Fitting a nanobody to a DUF4783 domain

The nanobody in this study covers a face made mostly of β-strands on its target, a DUF4783 domain-containing protein from Cytophagia. Aromatic and aliphatic side chains lie there alongside polar and charged ones. All structures and binding effects below are computed predictions, with nothing measured.

Target: MKNSKNIFFTLFVLCTLCGFMSGANSREAEIAEIIRGSIKTGNAHTLAGHFERHLELVIDAEQVDFRHVGEGQAELILKNFFKKYPPKDFKYGFQGMASKVRYCTATYQVANGSNFQVYILMRVTDKDYRINTLHFKKE

Starting nanobody: QVQLVESGGGLVQAGGSLRLSCAASGITLRFYIMAWYRQDPGKQRALVARIFSSTIIDYDDSVKGRFTISRDNAKNTVHLQMNSLKPEDTAVYYCNAVHYFNGTQYWGQGTQVTVSS

A model of the two together, with the target as the first chain:
Amino acid sequence: MKNSKNIFFTLFVLCTLCGFMSGANSREAEIAEIIRGSIKTGNAHTLAGHFERHLELVIDAEQVDFRHVGEGQAELILKNFFKKYPPKDFKYGFQGMASKVRYCTATYQVANGSNFQVYILMRVTDKDYRINTLHFKKE
Amino acid sequence: QVQLVESGGGLVQAGGSLRLSCAASGITLRFYIMAWYRQDPGKQRALVARIFSSTIIDYDDSVKGRFTISRDNAKNTVHLQMNSLKPEDTAVYYCNAVHYFNGTQYWGQGTQVTVSS
């Protein structure tokens, strides 16, 4: 049955993104891995390759709060963020979908032990996945 | 404490309009996925409209083109503009909030919409 468009919390995800994502569409898994790798290595340029032309970007620890920032400015902001908070690890948490979106949470671990909660919302158009909303909230 | 309070329901003739409002206290709606659900007697709540971001909005097929969900972050409210109402739109309507980062969910107590033929 479908299309209730409910938000699913899948407790079966317990824990591995790979358990859930590997069962999904291969393009989706590919994009998720590119995003994870980009963030884990602090590669703002590769990450920005998946931004919408304008996106919502919030980084509470840096007083960044844009409802509608251009992808180029967002790239520069994230480059500075990754430099100030060098990534140690990035692990996906819960994820959900509706007909034209994919969204997930994640944990961003900083090399010095500080963590951020991350929210990523992507618009899906055919097989194109673009980041519409990206939030980093310090724990 | 967190509260979601719906208002704007009532009795309206078919073809008419209503505007539902959901006011939040104790949370900042900007960091929540906001939705309106409806509940018919004896049934589970069903999604009517959901706003993921200012540019990504999700509607049940039965209300597309007639209902519009919107968010006012400054007033910490979400709205459902209901136009061209039909008797089958009669239900209790609930505001729903789901936190971006941890999935914490809140519900309002509901507002009755009754559309007479």
């Amino acid at each position: 049955m479908k299309n209730s468009k409910n938000i699913f919390f899948t407790l079966f995800v317990l824990c591995t993104l790979c358990g859930f994502m590997s069962g999904a569409n291969s393009r989706e898994a590919e994009i998720a891995e590119i995003i994870r790798g980009s963030i884990k290595t602090g590669n703002a340029h590769t990450l920005a390759g998946h931004f919408e032309r304008h996106l919502e970007l919030v980084i509470d620890a840096e007083q960044v709060d844009f409802r509608h920032v251009g992808e180029g400015q967002a790239e520069l902001i994230l480059k500075n963020f990754f430099k100030k908070y060098p990534p140690k690890d990035f692990k996906y948490g819960f994820q959900g979908m509706a007909s034209k979106v994919r969204y997930c949470t994640a944990t961003y671990q900083v090399a010095n032990g500080s963590n951020f909660q991350v929210y990523i919302l992507m618009r899906v158009t055919d097989k194109d996945y673009r980041i519409n909303t990206l939030h980093f909230k310090k724990e | 404490q967190v509260q979601l309070v719906e208002s704007g329901g009532g009795l309206v003739q078919a073809g008419g309009s209503l505007r539902l409002s959901c006011a939040a206290s104790g949370i900042t709606l900007r960091f929540y996925i906001m939705a309106w659900y409806r509940q018919d007697p004896g049934k589970q709540r069903a999604l009517v409209a959901r706003i993921f971001s200012s540019t990504i909005i999700d509607y049940d097929d039965s209300v597309k083109g007639r209902f519009t969900i919107s968010r006012d972050n400054a007033k910490n409210t979400v709205h459902l503009q209901m136009n061209s109402l039909k008797p089958e739109d009669t239900a209790v309507y609930y505001c729903n909030a789901v936190h971006y980062f941890n999935g914490t969910q809140y519900w309002g107590q509901g507002t009755q919409v009754t559309v007479s033929s």

Numbering is sequential along each chain, with no antibody scheme. Every edit is to the nanobody. Each mutant is made from, and compared with, the best design so far, called the template.

Q: What happens in CDR2 with Thr55 to Tyr and Ile56 to Trp?

A: The modelled interface deteriorates sharply. Thr55 hydrogen-bonds to target Arg123 and Asn132, while Ile56 rests against both, plus Val101 and Leu121. Two large rings may not fit here, though the mutant cannot be placed reliably.

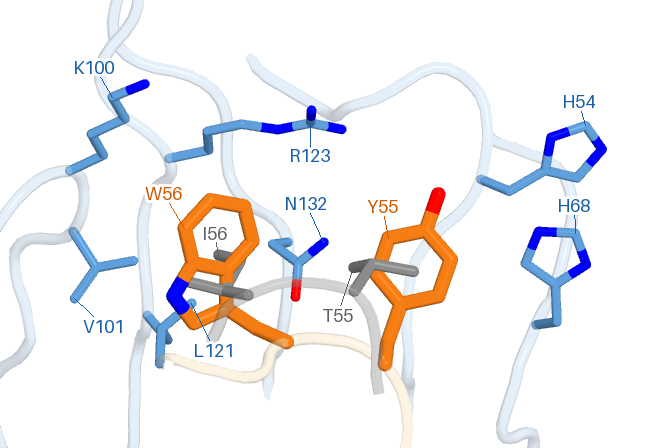
Thr55 to Tyr and Ile56 to Trp, with old side chains gray, new ones orange, and target residues including Val101, Arg123 and Asn132 blue. Throughout, dashed lines are the polar contacts of just the one model drawn; some don't hold up in repeat predictions, and the text doesn't count them.

Q: How about Ser53 to Pro in CDR2 and Gly103 to Met in CDR3?

A: Predicted affinity increases, and this becomes the template. Met103 reaches target Phe94, Tyr103 and Thr105, a plausible hydrophobic gain over glycine, which has no side chain. The nanobody shifts: positions 53 and 55 lose their hydrogen bonds, Ser54 bonds to target Asn132, and Asp58 meets target Ala98.

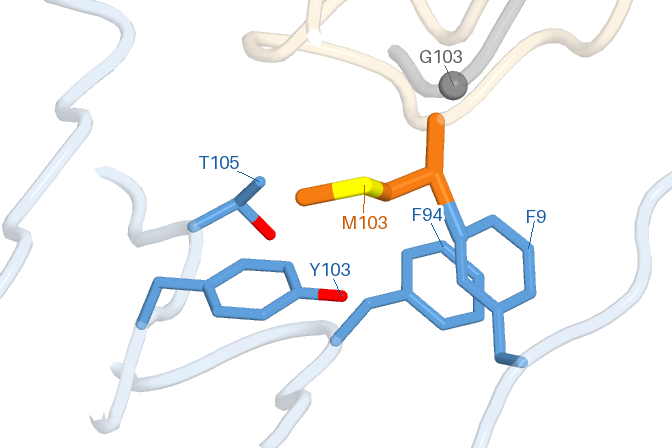
Gly103 to Met beside target Phe94, Tyr103 and Thr105.

Q: What comes of Ile56 to Val with the CDR3 edits Tyr100 to Arg, Met103 to Phe and Gln105 to Glu?

A: Predicted affinity holds about level, so the template stays. Arg100 adds a salt bridge to target Glu56, but Val56 loses target Val101, and Phe103 keeps only target Phe94. Gains and losses may cancel.

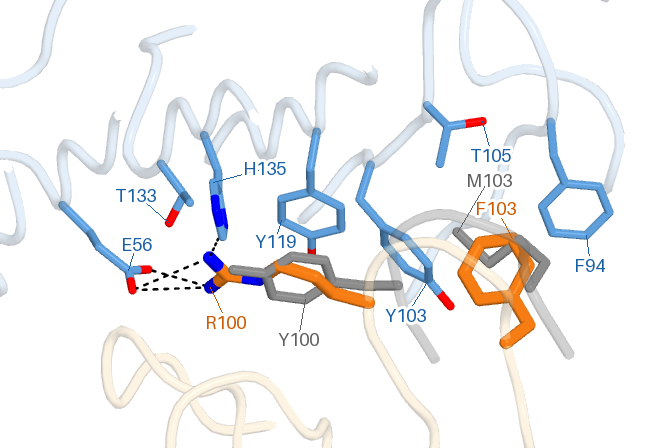
Tyr100 to Arg and Met103 to Phe near target Glu56, Phe94 and His135.

Q: And Ser54 to Gly, Tyr100 to Phe, Phe101 to Asp and Tyr106 to Arg?

A: Predicted affinity decreases greatly. Phe101 lies across target Gln117, Val118, Tyr119, His135 and Lys137, a patch that short, charged Asp101 only grazes. Hydrogen bonds from positions 54 and 100 also vanish, and either kind of loss could matter.

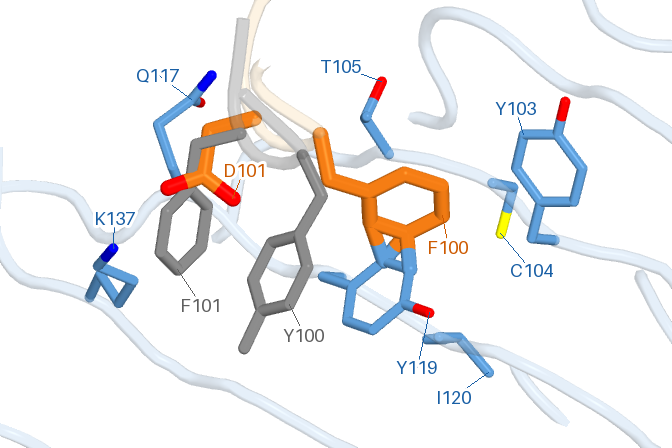
Phe101 to Asp and Tyr100 to Phe near target Gln117, Tyr119 and Lys137.

Q: What do Phe52 to Leu in CDR2 and Asn102 to Tyr in CDR3 do?

A: The modelled interface deteriorates badly, leaving no dependable placement. Phe52 sits against target Val101, Tyr103 and Leu121, while Asn102 has no lasting partner. Leucine may underfill that hydrophobic patch, or the tyrosine may intrude.

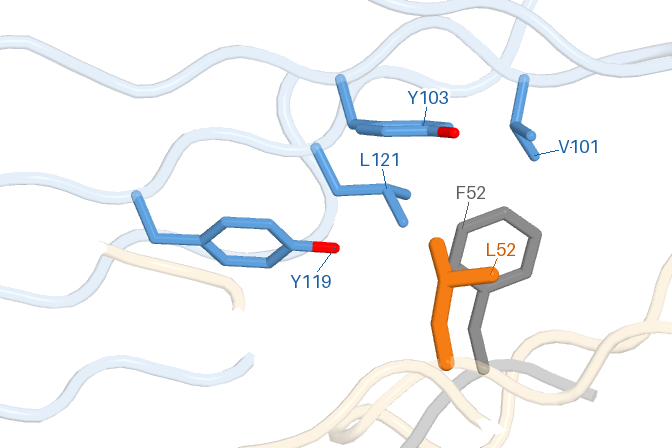
Phe52 to Leu beside target Val101, Tyr103 and Leu121.

Q: How does Arg30 to Ser in CDR1 fare with Gln105 to Tyr?

A: Predicted affinity decreases steeply, and the binding geometry becomes uncertain. Serine cannot replace Arg30's salt bridges to target Glu56 and Asp65. That seems the likelier cause, as Gln105 has no stable contact to lose.

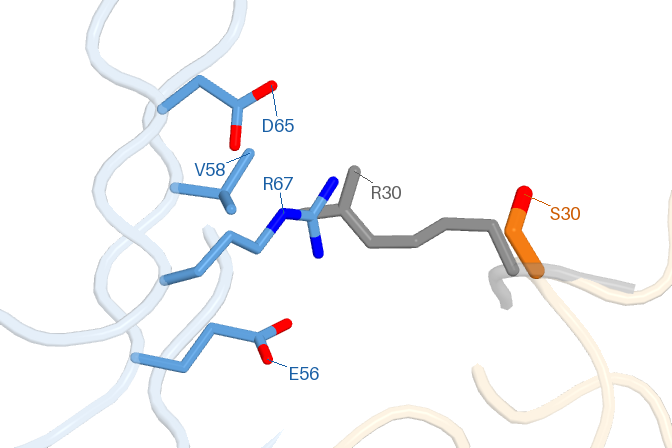
Arg30 to Ser near target Glu56, Asp65 and Arg67.

Q: What follows from Phe52 to Ser, Tyr100 to Leu, Gln105 to Ile and Tyr106 to Arg?

A: The modelled interface deteriorates severely, with no trustworthy arrangement. Losing Phe52's ring and Tyr100's hydrogen bond to target His135 could weaken two loops at once.

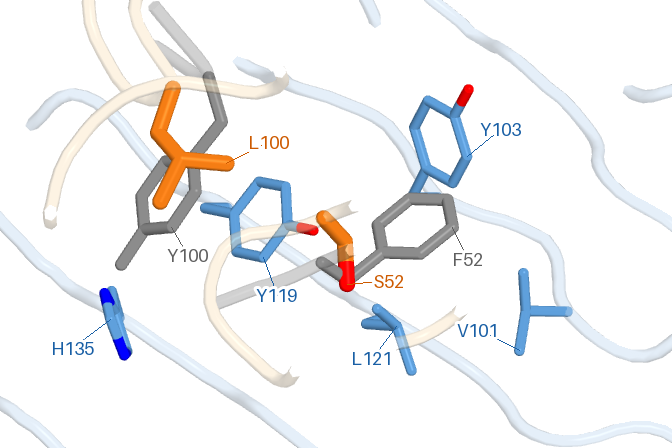
Phe52 to Ser and Tyr100 to Leu near target Tyr103, Tyr119 and His135.

Q: What about Phe101 to His with Gln105 to Val?

A: Predicted affinity decreases markedly. His101 gains a hydrogen bond to target His135 but lets go of Gln117 and Val118, while Val105 merely brushes target Lys5. A polar ring may be a poor substitute for nonpolar coverage.

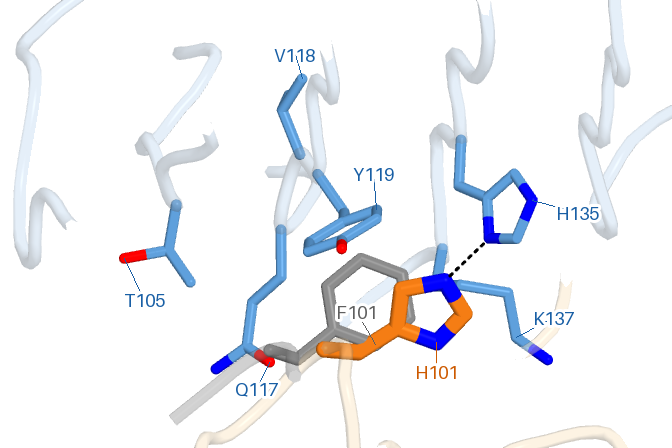
Phe101 to His beside target Gln117, Tyr119 and His135.

Q: Where do Arg30 to Tyr, Phe52 to Leu, Ser54 to Thr and Phe101 to Leu lead?

A: To a large decrease in predicted affinity. All three loops change, and the mutant's position is unresolved. Losing Arg30's charge is one suspect among several.

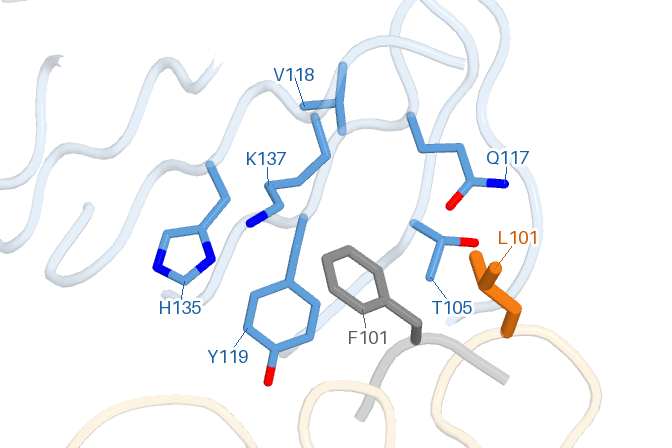
Phe101 to Leu near target Gln117, Tyr119 and Lys137.

Q: And Phe52 to Asp, Asp58 to Asn, Tyr100 to Phe and Thr104 to Tyr?

A: The modelled interface deteriorates greatly, and new contacts cannot be assigned. Aspartate brings charge to Phe52's hydrophobic site, probably at a cost, while Phe100 lacks tyrosine's hydrogen-bonding hydroxyl.

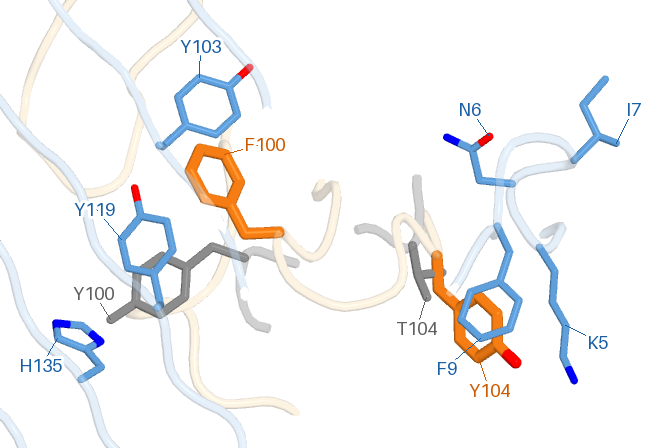
Tyr100 to Phe and Thr104 to Tyr with target Ile7, Tyr119 and His135.

Q: What is the effect of Arg30 to Pro and Asp58 to Gly?

A: Predicted affinity decreases sharply, without a credible complex. Proline cannot form Arg30's salt bridges and may bend CDR1, while glycine removes the side chain beside target Ala98.

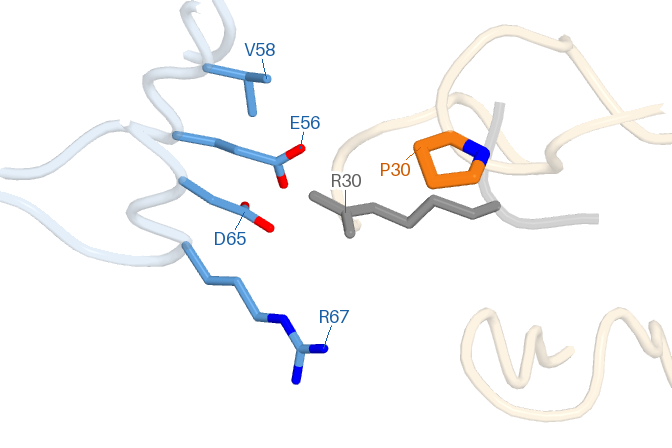
Arg30 to Pro near target Glu56, Asp65 and Arg67.

Q: How do Arg30 to Lys and Phe101 to Glu compare with the template?

A: The modelled interface deteriorates heavily, and placement is unreliable. Lysine keeps the charge but may not span two target carboxylates as arginine does. Glutamate at the nonpolar position 101 could equally be responsible.

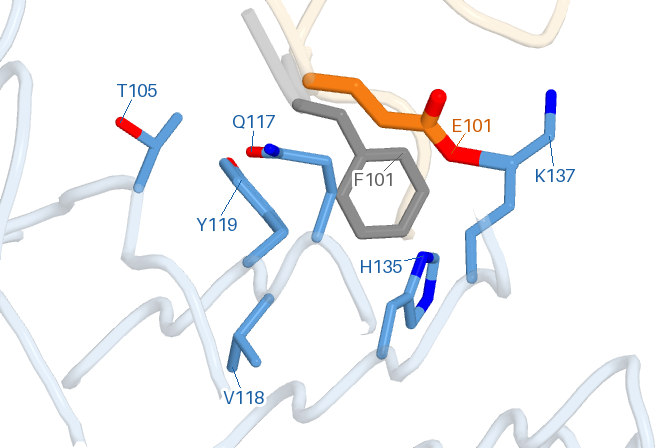
Phe101 to Glu beside target Tyr119, His135 and Lys137.

Q: What happens with Ile57 to Thr in CDR2 and Phe101 to Leu?

A: The modelled interface improves, and both edits join the template. Leu101 keeps phenylalanine's partners, suggesting that nonpolar bulk suffices without a ring. Position 57 remains out of steady contact and Ser54 loses its bond to target Asn132, so the contacts leave the gain unexplained.

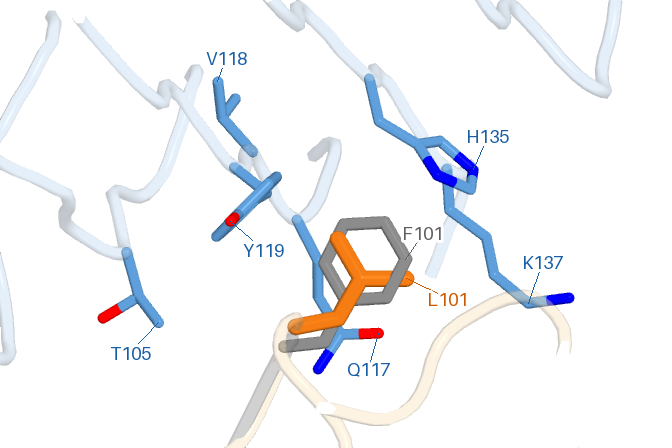
Phe101 to Leu with target Gln117, Val118, Tyr119, His135 and Lys137.

Q: What about Leu29 to Val, Pro53 to Thr, Tyr100 to Arg and Thr104 to Lys?

A: Predicted affinity increases, making this the template. Arg100 retains tyrosine's contacts with target Tyr119 and His135 and adds a salt bridge to Glu56. Thr53 only skims the target, and positions 29 and 104 have no regular partners. The bridge plausibly helps, although Arg100 is never tested alone and its earlier combination brings no net gain.

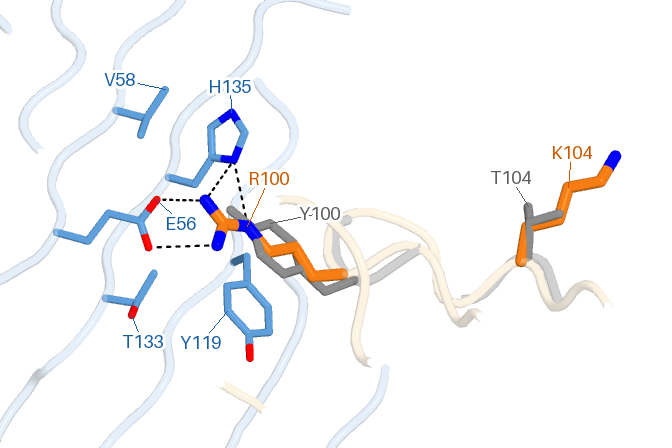
Tyr100 to Arg and Thr104 to Lys with target Glu56, Tyr119 and His135.

Q: How do Arg30 to Asn, Phe52 to Tyr, Thr55 to Gln and Asp58 to Ala fare?

A: Predicted affinity decreases substantially, and no clear binding mode emerges. Neutral asparagine gives up Arg30's salt bridges, and tyrosine's hydroxyl may sit badly in Phe52's hydrophobic surroundings.

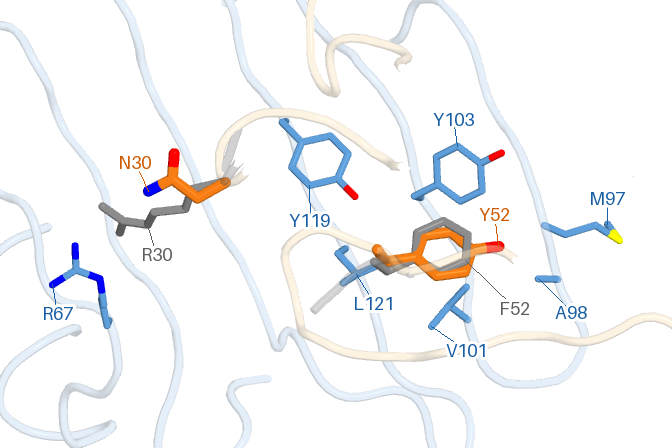
Phe52 to Tyr and Arg30 to Asn, overlaid on the template's pose, near target Arg67, Val101 and Tyr103.

Q: What do Val98 to Thr and Asn102 to Ser do in CDR3?

A: Predicted affinity is essentially unchanged, and the template stands. Neither new residue holds the target, and of the old pair only Asn102 touches it, lightly. Elsewhere, nanobody Arg50 gains a hydrogen bond to target Tyr103, while Arg100 loses its packing against target His135.

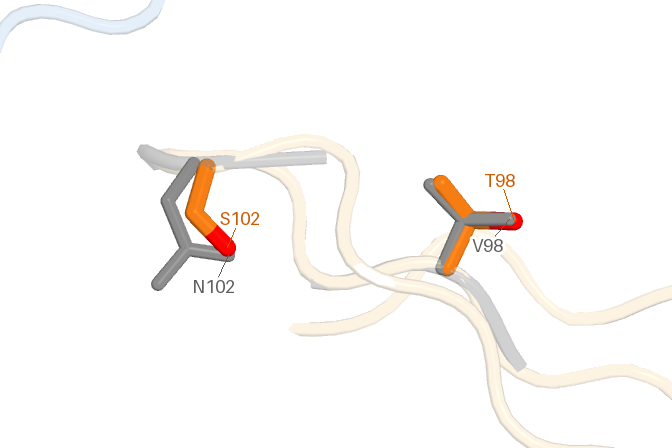
Val98 to Thr and Asn102 to Ser, with the template overlaid on the new pose and no target residue close enough to draw.

Q: And Arg30 to Lys with Phe52 to Asp?

A: The modelled interface deteriorates drastically, leaving the geometry in doubt. Burying aspartate against target Val101 and Leu121 would probably be costly, so lysine's own effect remains unknown.

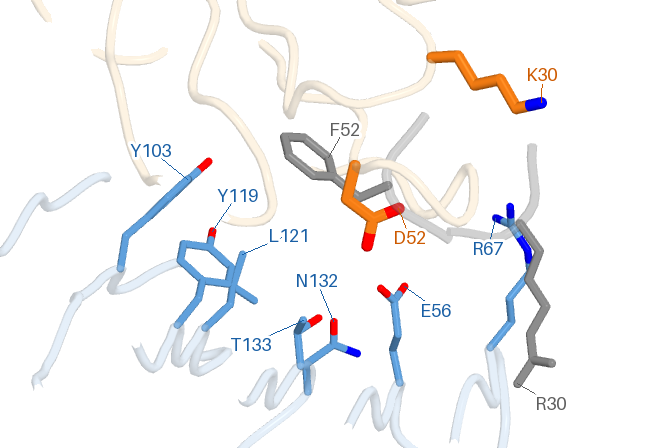
Phe52 to Asp and Arg30 to Lys near target Glu56, Tyr103 and Leu121.

Q: What results from Phe31 to His in CDR1 and Phe52 to Gly?

A: Predicted affinity decreases by a wide margin, with no convincing placement. Glycine presumably leaves Phe52's patch uncovered, while histidine makes the ring facing target His135 more polar.

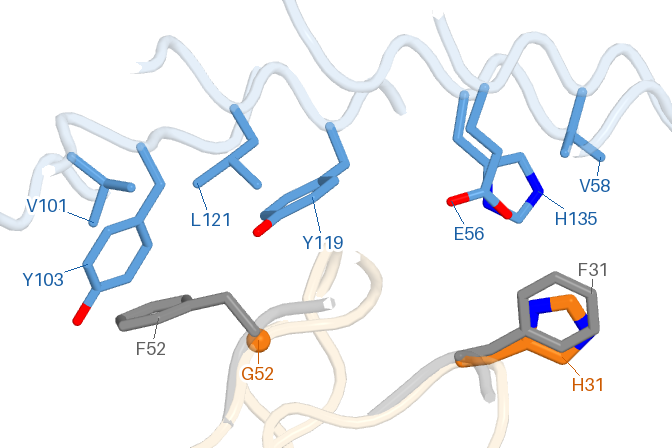
Phe52 to Gly and Phe31 to His, overlaid on the template's pose, near target Tyr103, Leu121 and His135.

The best design carries Leu29 to Val, Ser53 to Thr (by way of Pro), Ile57 to Thr, Tyr100 to Arg, Phe101 to Leu, Gly103 to Met and Thr104 to Lys. Its modelled interface improves greatly on the start and is predicted with confidence.

Final nanobody: QVQLVESGGGLVQAGGSLRLSCAASGITVRFYIMAWYRQDPGKQRALVARIFTSTITDYDDSVKGRFTISRDNAKNTVHLQMNSLKPEDTAVYYCNAVHRLNMKQYWGQGTQVTVSS

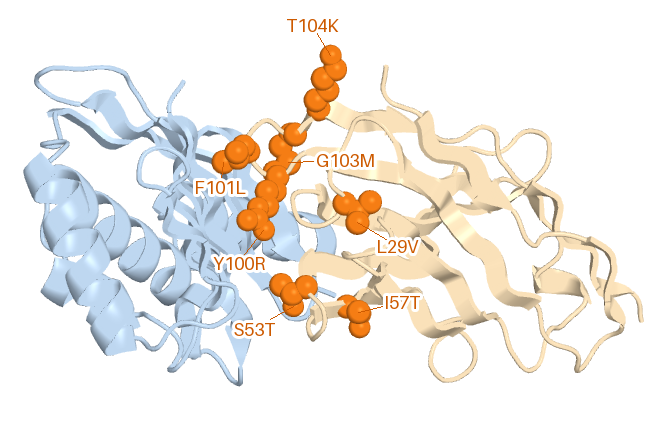
The final complex, with the target pale blue, the nanobody pale orange and side chains that differ from the start as orange spheres.

For this target, the predictions favor hydrophobic coverage of the strands, paired with positive charge at the acidic residues. Nanobody Arg30 bridges target Glu56 and Asp65, and nanobody Arg100 joins it at Glu56 while hydrogen-bonding to target His135.

The coverage comes from Phe52 on target Ala98, Val101, Tyr103 and Leu121, from Leu101 around target Tyr119, and from flexible Met103 reaching target Phe94. Nanobody Phe31, Ile33, Ile56 and Asp58 add supporting contacts.

The predictions argue against polar or charged residues at nanobody position 101, and against large rings at 55 and 56 together. They also favor keeping Arg30 and Phe52: every mutant replacing either has far lower predicted affinity, though each carries other edits too.